Q: How does a binder grip a site where aromatic rings and methionines lie beside charged side chains and exposed backbone? That is the problem posed by this TfoX N-terminal domain-containing protein from Intrasporangiaceae.

The target sequence is: MTKPTDDGRAKFDVLVEELSAELDVQRASMFGMPSIKRRGGKAFAGLYGDDMVFKLDGPAHAEALSLEGAHLFEPMAGRPMKAWVQVPPAHEQRWLELAKAAEQALG

The starting nanobody is: QLQLVESGGGLVQAGGSMRLSCAASGSISGYIMGWHRQAPGKQRELVAAIGFGRTDYDDSVKGRFTISRDNTKNTVYLQMNSLKVEDTAVYYCARWDYDDMNDPDYWGQGTQVTVSS

Predicted complex (target, then binder):
């Protein structure tokens, strides 16, 4: 896994705190990637390097992919993960809304 | 469908070593493979994973356990050294498909590892 910088980790921590104010979420780890899961449920967001990855569907998926520099999460070359969108920190102002959409997409 | 069969478990004294094997009935090449364990009264937890061009380990096993794979034999291994009583658990092999990283899509039946003091 690509490790985050101190700045990227700090931004992730802020996002977790912001989400926790509104949703029942927990910190988790997926293959060494810091992540966020619904309490008793599945992960919906993670920190890959300094980028966020969000598991999305429907319009939120398309909107996330439309952001400059965003792409499907592809940690193994040639094998993109269709539901997970990787969003660079240039769009950090969008991270809270994307994380809420990802949590809602869990159903 | 894909079947995963673990072997190599058993009884071992603390400080000893053991190697687990996981034979897959189909290709593992290009997939994330991993080992989980479930100790009595506890939740199943990820121990080690191999994929994304790297390996990853739970903090409690770093430096003691090594995951490896042989794609030509469709087999995943877990080398466990310096075993501790707290490593006692049923160990499960798992494969993730690329659609979801949350839960493995395939699980083995498990193999018991018992570490005695």
């Amino acid at each position: 896994m690509t490790k985050p910088t101190d700045d990227g980790r700090a931004k992730f921590d802020v996002l977790v705190e912001e989400l926790s104010a509104e949703l029942d979420v927990q910190r988790a780890s997926m293959f060494g990637m810091p992540s966020i899961k619904r309490r008793g449920g599945k992960a919906f967001a993670g920190l890959y390097g300094d980028d966020m990855v969000f598991k999305l569907d429907g319009p939120a998926h398309a909107e996330a992919l439309s952001l400059e520099g965003a792409h499907l999460f592809e940690p193994m070359a040639g094998r993109p993960m269709k539901a997970w969108v990787q969003v660079p920190p240039a769009h950090e102002q969008r991270w809270l809304e994307l994380a809420k959409a990802a949590e809602q997409a869990l159903g | 469908q894909l079947q995963l069969v673990e072997s190599g478990g058993g009884l071992v004294q603390a400080g000893g070593s053991m190697r687990l094997s996981c034979a897959a009935s189909g290709s593992i090449s290009g997939y994330i493979m991993g080992w989980h364990r479930q100790a009595p009264g506890k939740q199943r937890e990820l121990v080690a994973a191999i994929g994304f061009g790297r390996t990853d380990y739970d903090d409690s096993v770093k430096g003691r356990f090594t995951i490896s794979r042989d794609n030509t034999k469709n087999t995943v291994y877990l080398q466990m050294n310096s075993l501790k009583v707290e490593d006692t658990a049923v160990y499960y092999c798992a494969r993730w498909d690329y659609d979801d990283m949350n839960d493995p899509d395939y699980w083995g039946q498990g193999t018991q590892v018992t570490v005695s003091s």

A: It has to cover greasy surface without leaving polar groups unpartnered. At the start, binder Ile32, Ala49, Phe52, Asp56, Trp96 and Met101 gather around target Phe31, while CDR3 also reaches target Lys42, Arg79 and Trp84. Numbering runs sequentially along each chain, without an antibody scheme. All structures and effects discussed here come from computation, and none from experiment.

Q: What does Arg54Gly do in CDR2, where the arginine rests against target Met1?

A: The mutant ranks higher than the start and becomes the incumbent, the design on which further swaps are made. Gly54 has no steady target contact, but binder Tyr31 now meets target Arg79. Glycine may let the loop bend more comfortably.

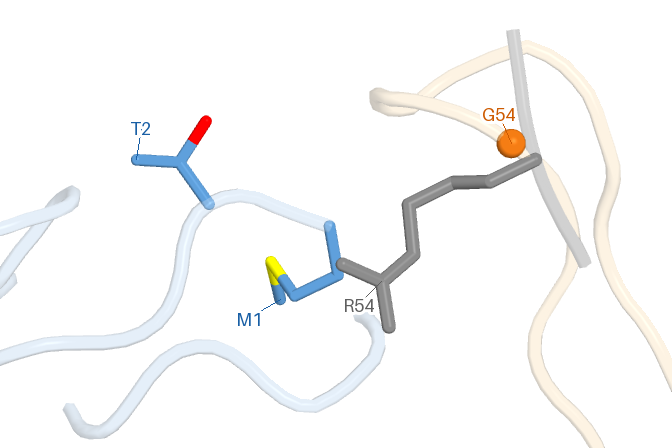
Arg54Gly near target Met1 and Thr2, with the old side chain gray, the new one orange and target residues blue. Throughout, dashed lines are the polar contacts of just the one model drawn; the text goes by what most predictions agree on, which may be fewer bonds.

Q: Binder Ile32 in CDR1 lies against target Phe31. What about Ile32Asn?

A: The predicted effect is strongly positive, and the swap is kept. Asn32 still touches that ring, binder Phe52 gains contact with target Met76, and binder Gly53 and Gly54 form backbone-to-backbone hydrogen bonds with target Phe31. Removing the branched isoleucine may allow CDR2 to settle against the target's main chain.

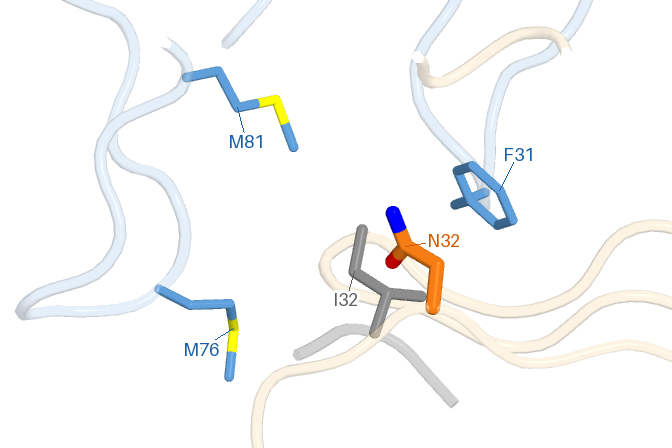
Ile32Asn with target Phe31, Met76 and Met81.

Q: How do Gly51Gln, Gly53Lys, Asp56Gly and Asp100Gly fare together?

A: Beforehand, Gly51 grazes target Phe31, Gly53 bonds to its backbone, and Asp100 grazes target Lys55. Asp56 hydrogen-bonds to target Ser29 and the backbone of Phe31 and Gly32. The mutant scores far below the incumbent, and no reliable binding arrangement emerges. Crowding CDR2 while removing the aspartate's bonds is a plausible cause, though no single swap can be blamed.

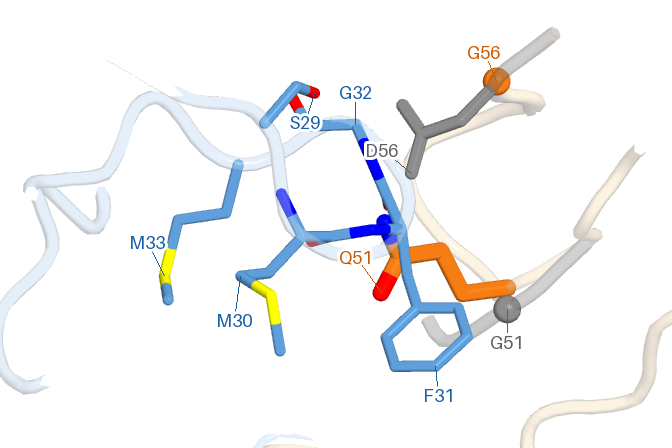
Asp56Gly and Gly51Gln laid onto the earlier pose, beside target Ser29, Met30, Phe31, Gly32 and Met33.

Q: And Asp103Thr, at a CDR3 residue that forms a salt bridge with target Lys42?

A: It is predicted to stabilize the complex and is carried forward. Thr103 only brushes the lysine. Binder Tyr98 gains a hydrogen bond to the backbone of target Arg79 and contact with Met81, while binder Phe52 leaves target Met76. A better-seated CDR3 may outweigh the lost charge pair.

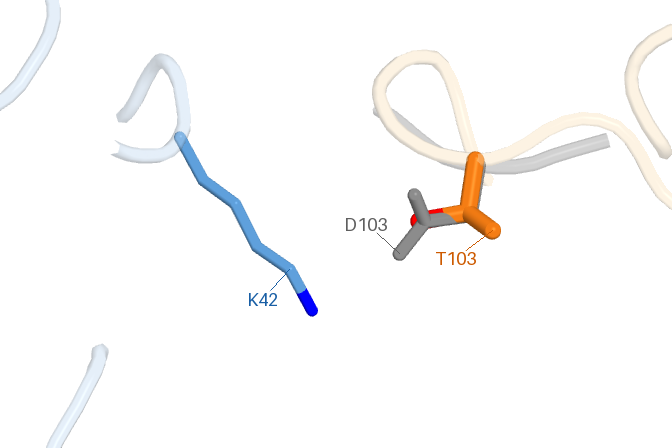
Asp103Thr beside target Lys42.

Q: Binder Trp96 in CDR3 leans on target Phe31. What happens with Trp96Leu?

A: This mutant underperforms badly in silico. Leucine still reaches the ring, and binder Asp99, Asp100 and Thr103 even gain polar contacts with target Trp84, Lys55 and Lys42, respectively. The contacts do not explain the drop.

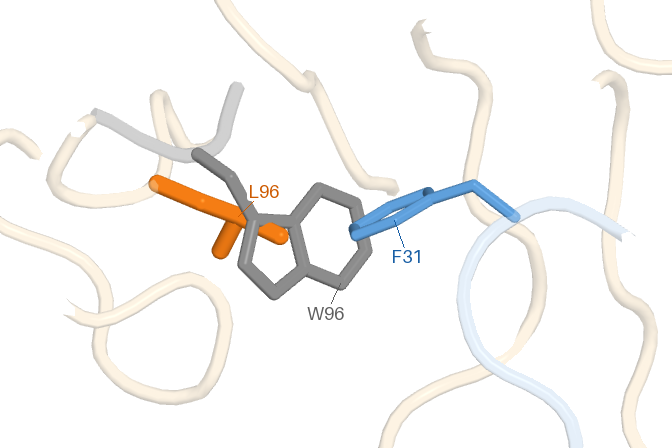
Trp96Leu beside target Phe31.

Q: What about Trp96Val, replacing the same tryptophan against target Phe31?

A: It ranks about level with the incumbent, which keeps its tryptophan. Valine maintains the ring contact, and CDR3 gains hydrogen bonds to target Trp84 and Lys42, although binder Met101 loses target Phe31. A large aromatic seems dispensable here, yet size alone cannot explain why valine is tolerated and leucine is not.

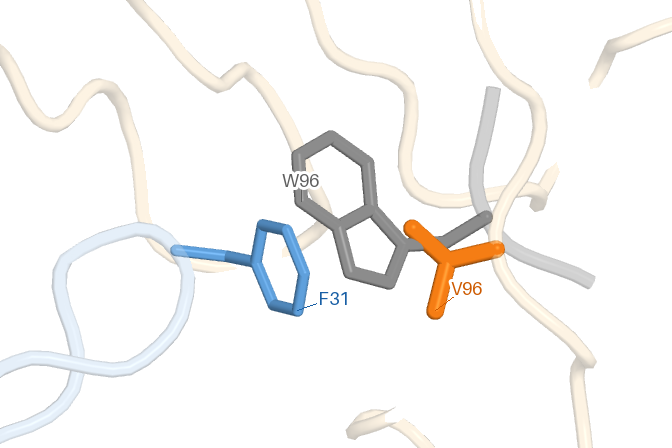
Trp96Val beside target Phe31.

Q: What comes of combining Phe52Gly, Asp56Thr, Tyr98Glu and Asp99Phe?

A: In the incumbent, Phe52 nestles among target Phe31, Met33, Tyr48, Phe73 and Pro75, and Asp56 bonds to target Ser29, Phe31 and Gly32. Tyr98 engages target Met76, Arg79 and Met81, while Asp99 skims target Pro80, Met81 and Lys82.

The combination is predicted to destabilize the complex greatly. The pose shifts, and Phe99 occupies the hydrophobic patch around target Phe73 and Met81, both of which binder Met101 loses. Gly52 and Thr56 make only glancing contacts, Glu98 has no steady one, and binder Gly53 loses its backbone bond. The new ring probably cannot repay so much lost anchoring.

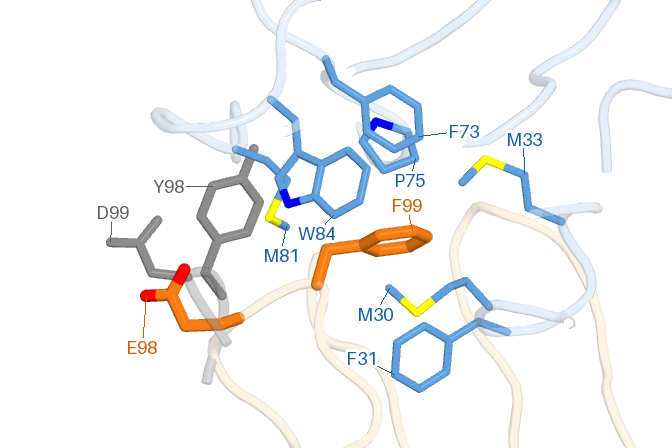
Asp99Phe and Tyr98Glu, with the old binder laid onto the new pose, near target Phe31, Phe73, Met81 and Trp84.

Q: Binder Gly54 bonds through its backbone to that of target Phe31. How does Gly54Thr do?

A: It ranks far lower. Threonine still bonds to that backbone and touches target Met1, but binder Phe52 loses target Phe31, Met33 and Tyr48. A side chain here may distort the turn that positions the nearby ring, consistent with glycine also outperforming arginine.

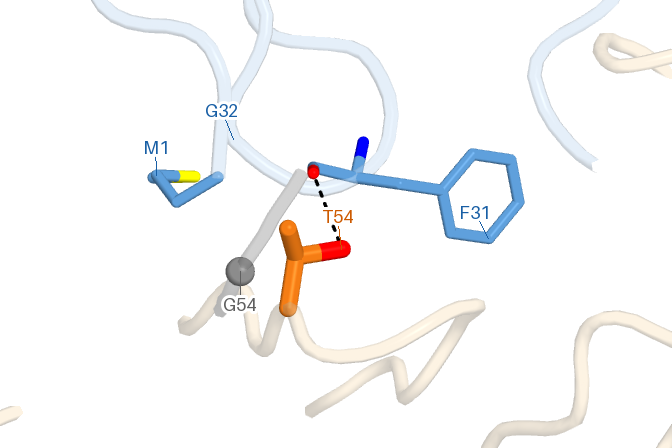
Gly54Thr with target Met1, Phe31 and Gly32.

Q: What comes of combining Ser29Asp, Gly53Ala, Tyr98Glu and Asp105Ala?

A: Binder Ser29 in CDR1 grazes target Arg79, Gly53 bonds to the backbone of target Phe31, and Asp105 in CDR3 has no steady partner. Tyr98 bonds to the backbone of target Met76 and Arg79 and lies against Arg79 and Met81.

The mutant scores above the incumbent and replaces it, so all four swaps stay. Ala53 keeps the backbone bond and adds contact with target Gly32 and Met33. Glu98 retains only packing against target Arg79, which Asp29 merely grazes, and Ala105 stays out of contact. The added methyl may fill a small gap, and the acids may suit the nearby arginine, but their contributions cannot be separated.

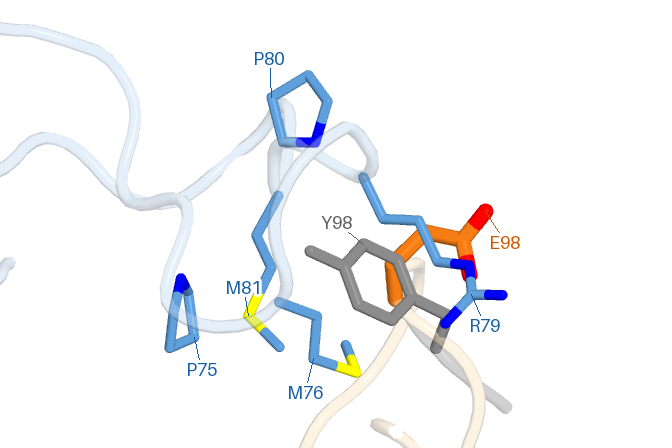
Tyr98Glu with target Pro75, Met76, Arg79, Pro80 and Met81.

Q: How about Asp29Tyr, Asn32Trp, Ala53Tyr and Trp96Val together? Asp29 skims target Arg79, the others all meet target Phe31, and Ala53 also touches target Gly32 and Met33.

A: The predicted effect is strongly negative, with no dependable pose to inspect. Three new aromatic side chains may overcrowd CDR1 and CDR2, particularly where position 53 approaches the target's backbone, but that remains a guess.

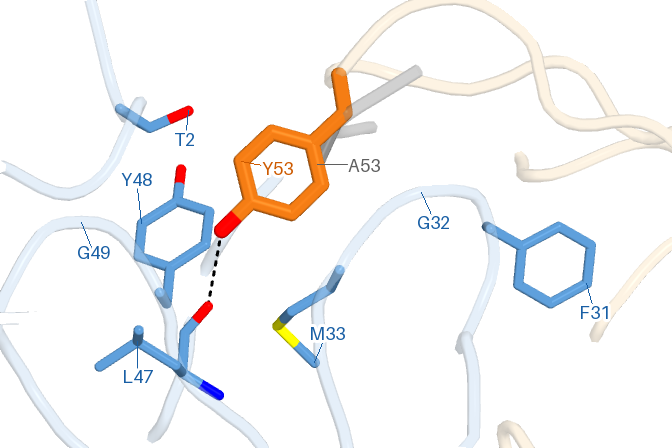
Ala53Tyr with target Phe31, Gly32, Met33, Tyr48 and their neighbors.

Q: Binder Gly51 in CDR2 makes only glancing contact with target Phe31. What does Gly51Tyr do?

A: The mutant scores far below the incumbent. Tyrosine does pack against that ring, but binder Phe52 trades target Met33 and Tyr48 for Met76, and binder Tyr31 loses its hydrogen bond to target Arg79. The added bulk seems to push Phe52 out of place.

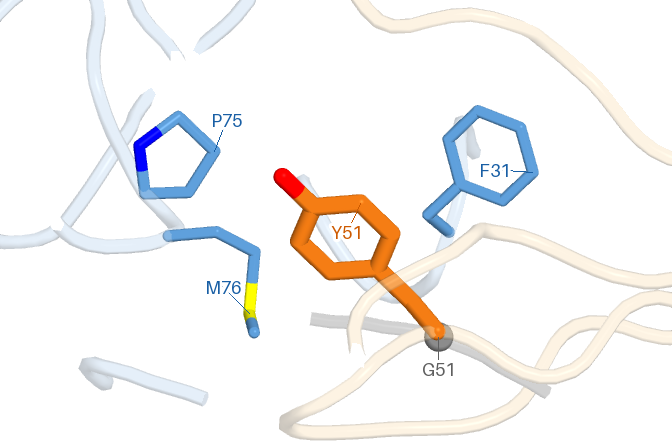
Gly51Tyr with target Phe31, Pro75 and Met76.

Q: And Phe52His, at the binder ring that sits among target Phe31, Met33, Tyr48, Phe73 and Pro75?

A: A large destabilization of the complex is predicted. Histidine keeps those neighbors except Met33, while binder Tyr31 loses its bond to target Arg79 and Glu98 its packing there. A smaller, more polar ring probably suits this hydrophobic pocket poorly.

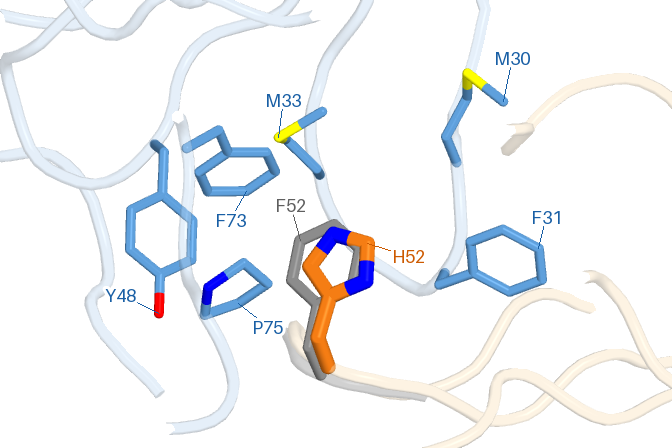
Phe52His among target Met30, Phe31, Met33, Tyr48, Phe73 and Pro75.

Q: Binder Asn102 in CDR3 touches target Lys42 and Ala43 and hydrogen-bonds to the Ala43 backbone. What about Asn102Ile?

A: It underperforms in silico. Isoleucine keeps both neighbors and adds target Trp84, but its side chain cannot make the hydrogen bond. The extra nonpolar contact apparently fails to make up for that.

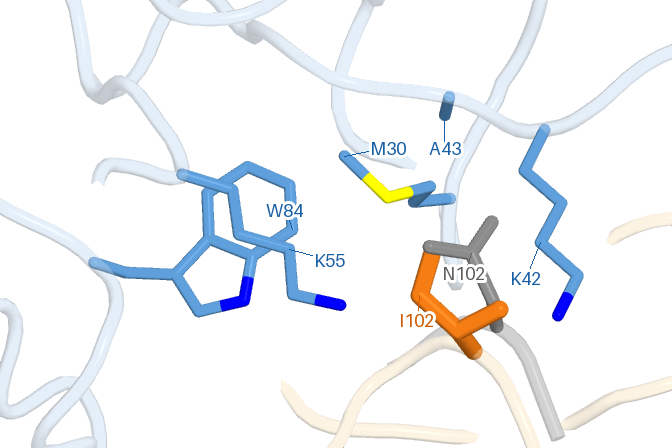
Asn102Ile with target Met30, Lys42, Ala43, Lys55 and Trp84.

Q: What happens with Asn32Phe, where the binder's asparagine rests on target Phe31?

A: The predicted effect is negative. The new ring also reaches target Pro75 and Met76, but binder Met101 loses target Phe31, and binder Asn102 loses its packing against target Ala43. Making room for it may unsettle CDR3.

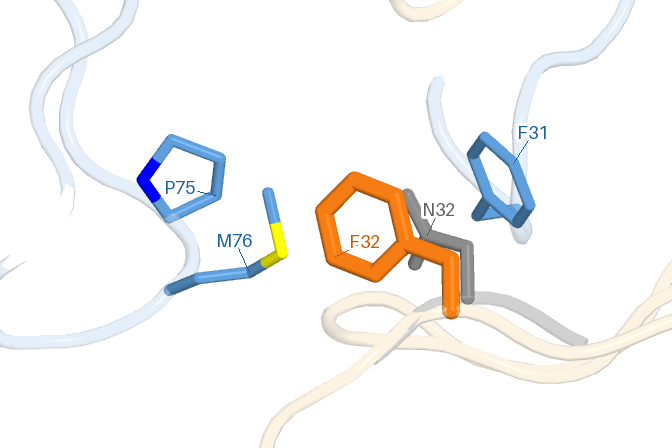
Asn32Phe with target Phe31, Pro75 and Met76.

Q: And Asn32Val, at that same contact with target Phe31?

A: This mutant ranks far lower than the incumbent. Valine still touches the ring, and binder Asp100 gains a salt bridge to target Lys55, so the contacts offer no clear cause. Since isoleucine also trails asparagine widely, a nonpolar side chain that branches near the backbone may fit badly here.

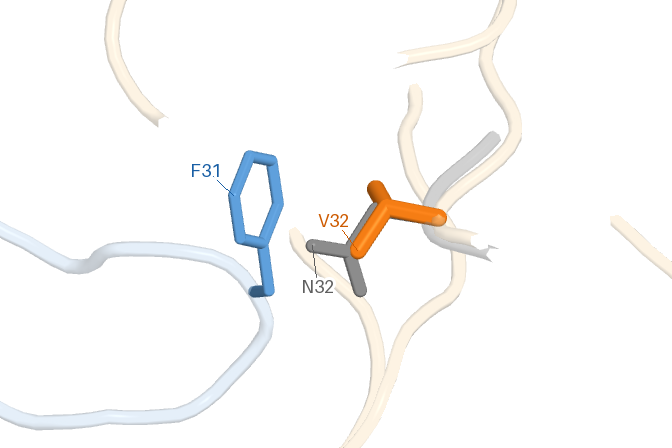
Asn32Val beside target Phe31.

Q: Binder Ala53 bonds to the backbone of target Phe31 and fits against Gly32 and Met33. How does Ala53Val fare?

A: It is predicted to destabilize the complex sharply. Valine reaches target Tyr48, but the backbone bond disappears, and binder Phe52 loses target Phe31 and Met33. The extra methyl groups probably wedge the loop away.

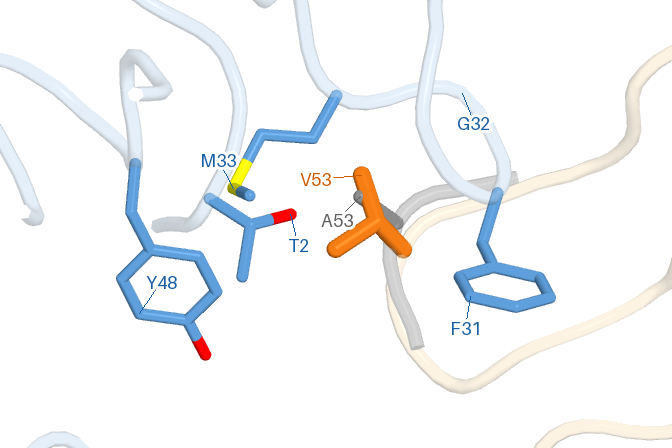
Ala53Val with target Thr2, Phe31, Gly32, Met33 and Tyr48.

Q: Which design stands highest overall?

A: The incumbent carrying Ser29Asp, Ile32Asn, Gly53Ala, Arg54Gly, Tyr98Glu, Asp103Thr and Asp105Ala. It ranks far above the start, and its interface is predicted with confidence.

Its sequence is: QLQLVESGGGLVQAGGSMRLSCAASGSIDGYNMGWHRQAPGKQRELVAAIGFAGTDYDDSVKGRFTISRDNTKNTVYLQMNSLKVEDTAVYYCARWDEDDMNTPAYWGQGTQVTVSS

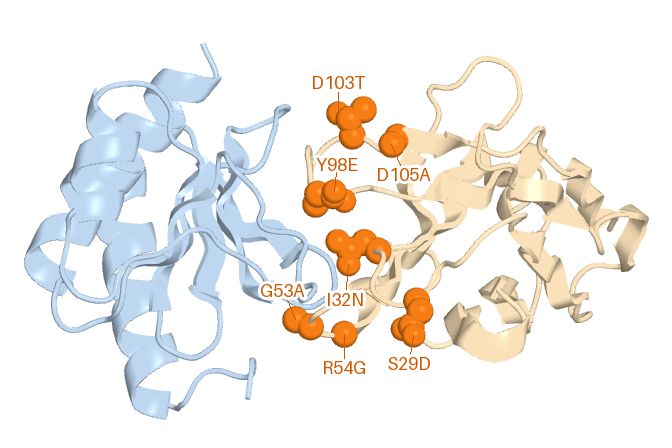
The whole final complex, with the target pale blue, the binder pale orange and side chains that differ from the start as orange spheres.

Q: What does this target want from a binder?

A: The predictions favor surrounding the ring of target Phe31 while pairing with its backbone. In the binder's CDR2, that means a hydrophobic phenylalanine at 52, flanked by small residues: glycine at 51, alanine or glycine at 53, and glycine at 54. Binder Asp56 adds hydrogen bonds, though it is never swapped alone. In CDR1, asparagine is preferred at 32 over isoleucine, valine and phenylalanine.

In CDR3, Met101 covers the patch around target Phe73, Met81 and Trp84, with no alternative tested, and Asn102 supplies a polar partner for the backbone of target Ala43. Position 96 accepts tryptophan or valine but not leucine, and threonine is favored over a salt-bridging aspartate at 103. Above all, the predictions argue against bulk beside binder Phe52, a more polar ring in its place, and trading hydrogen bonds to the target's backbone for extra greasy contact.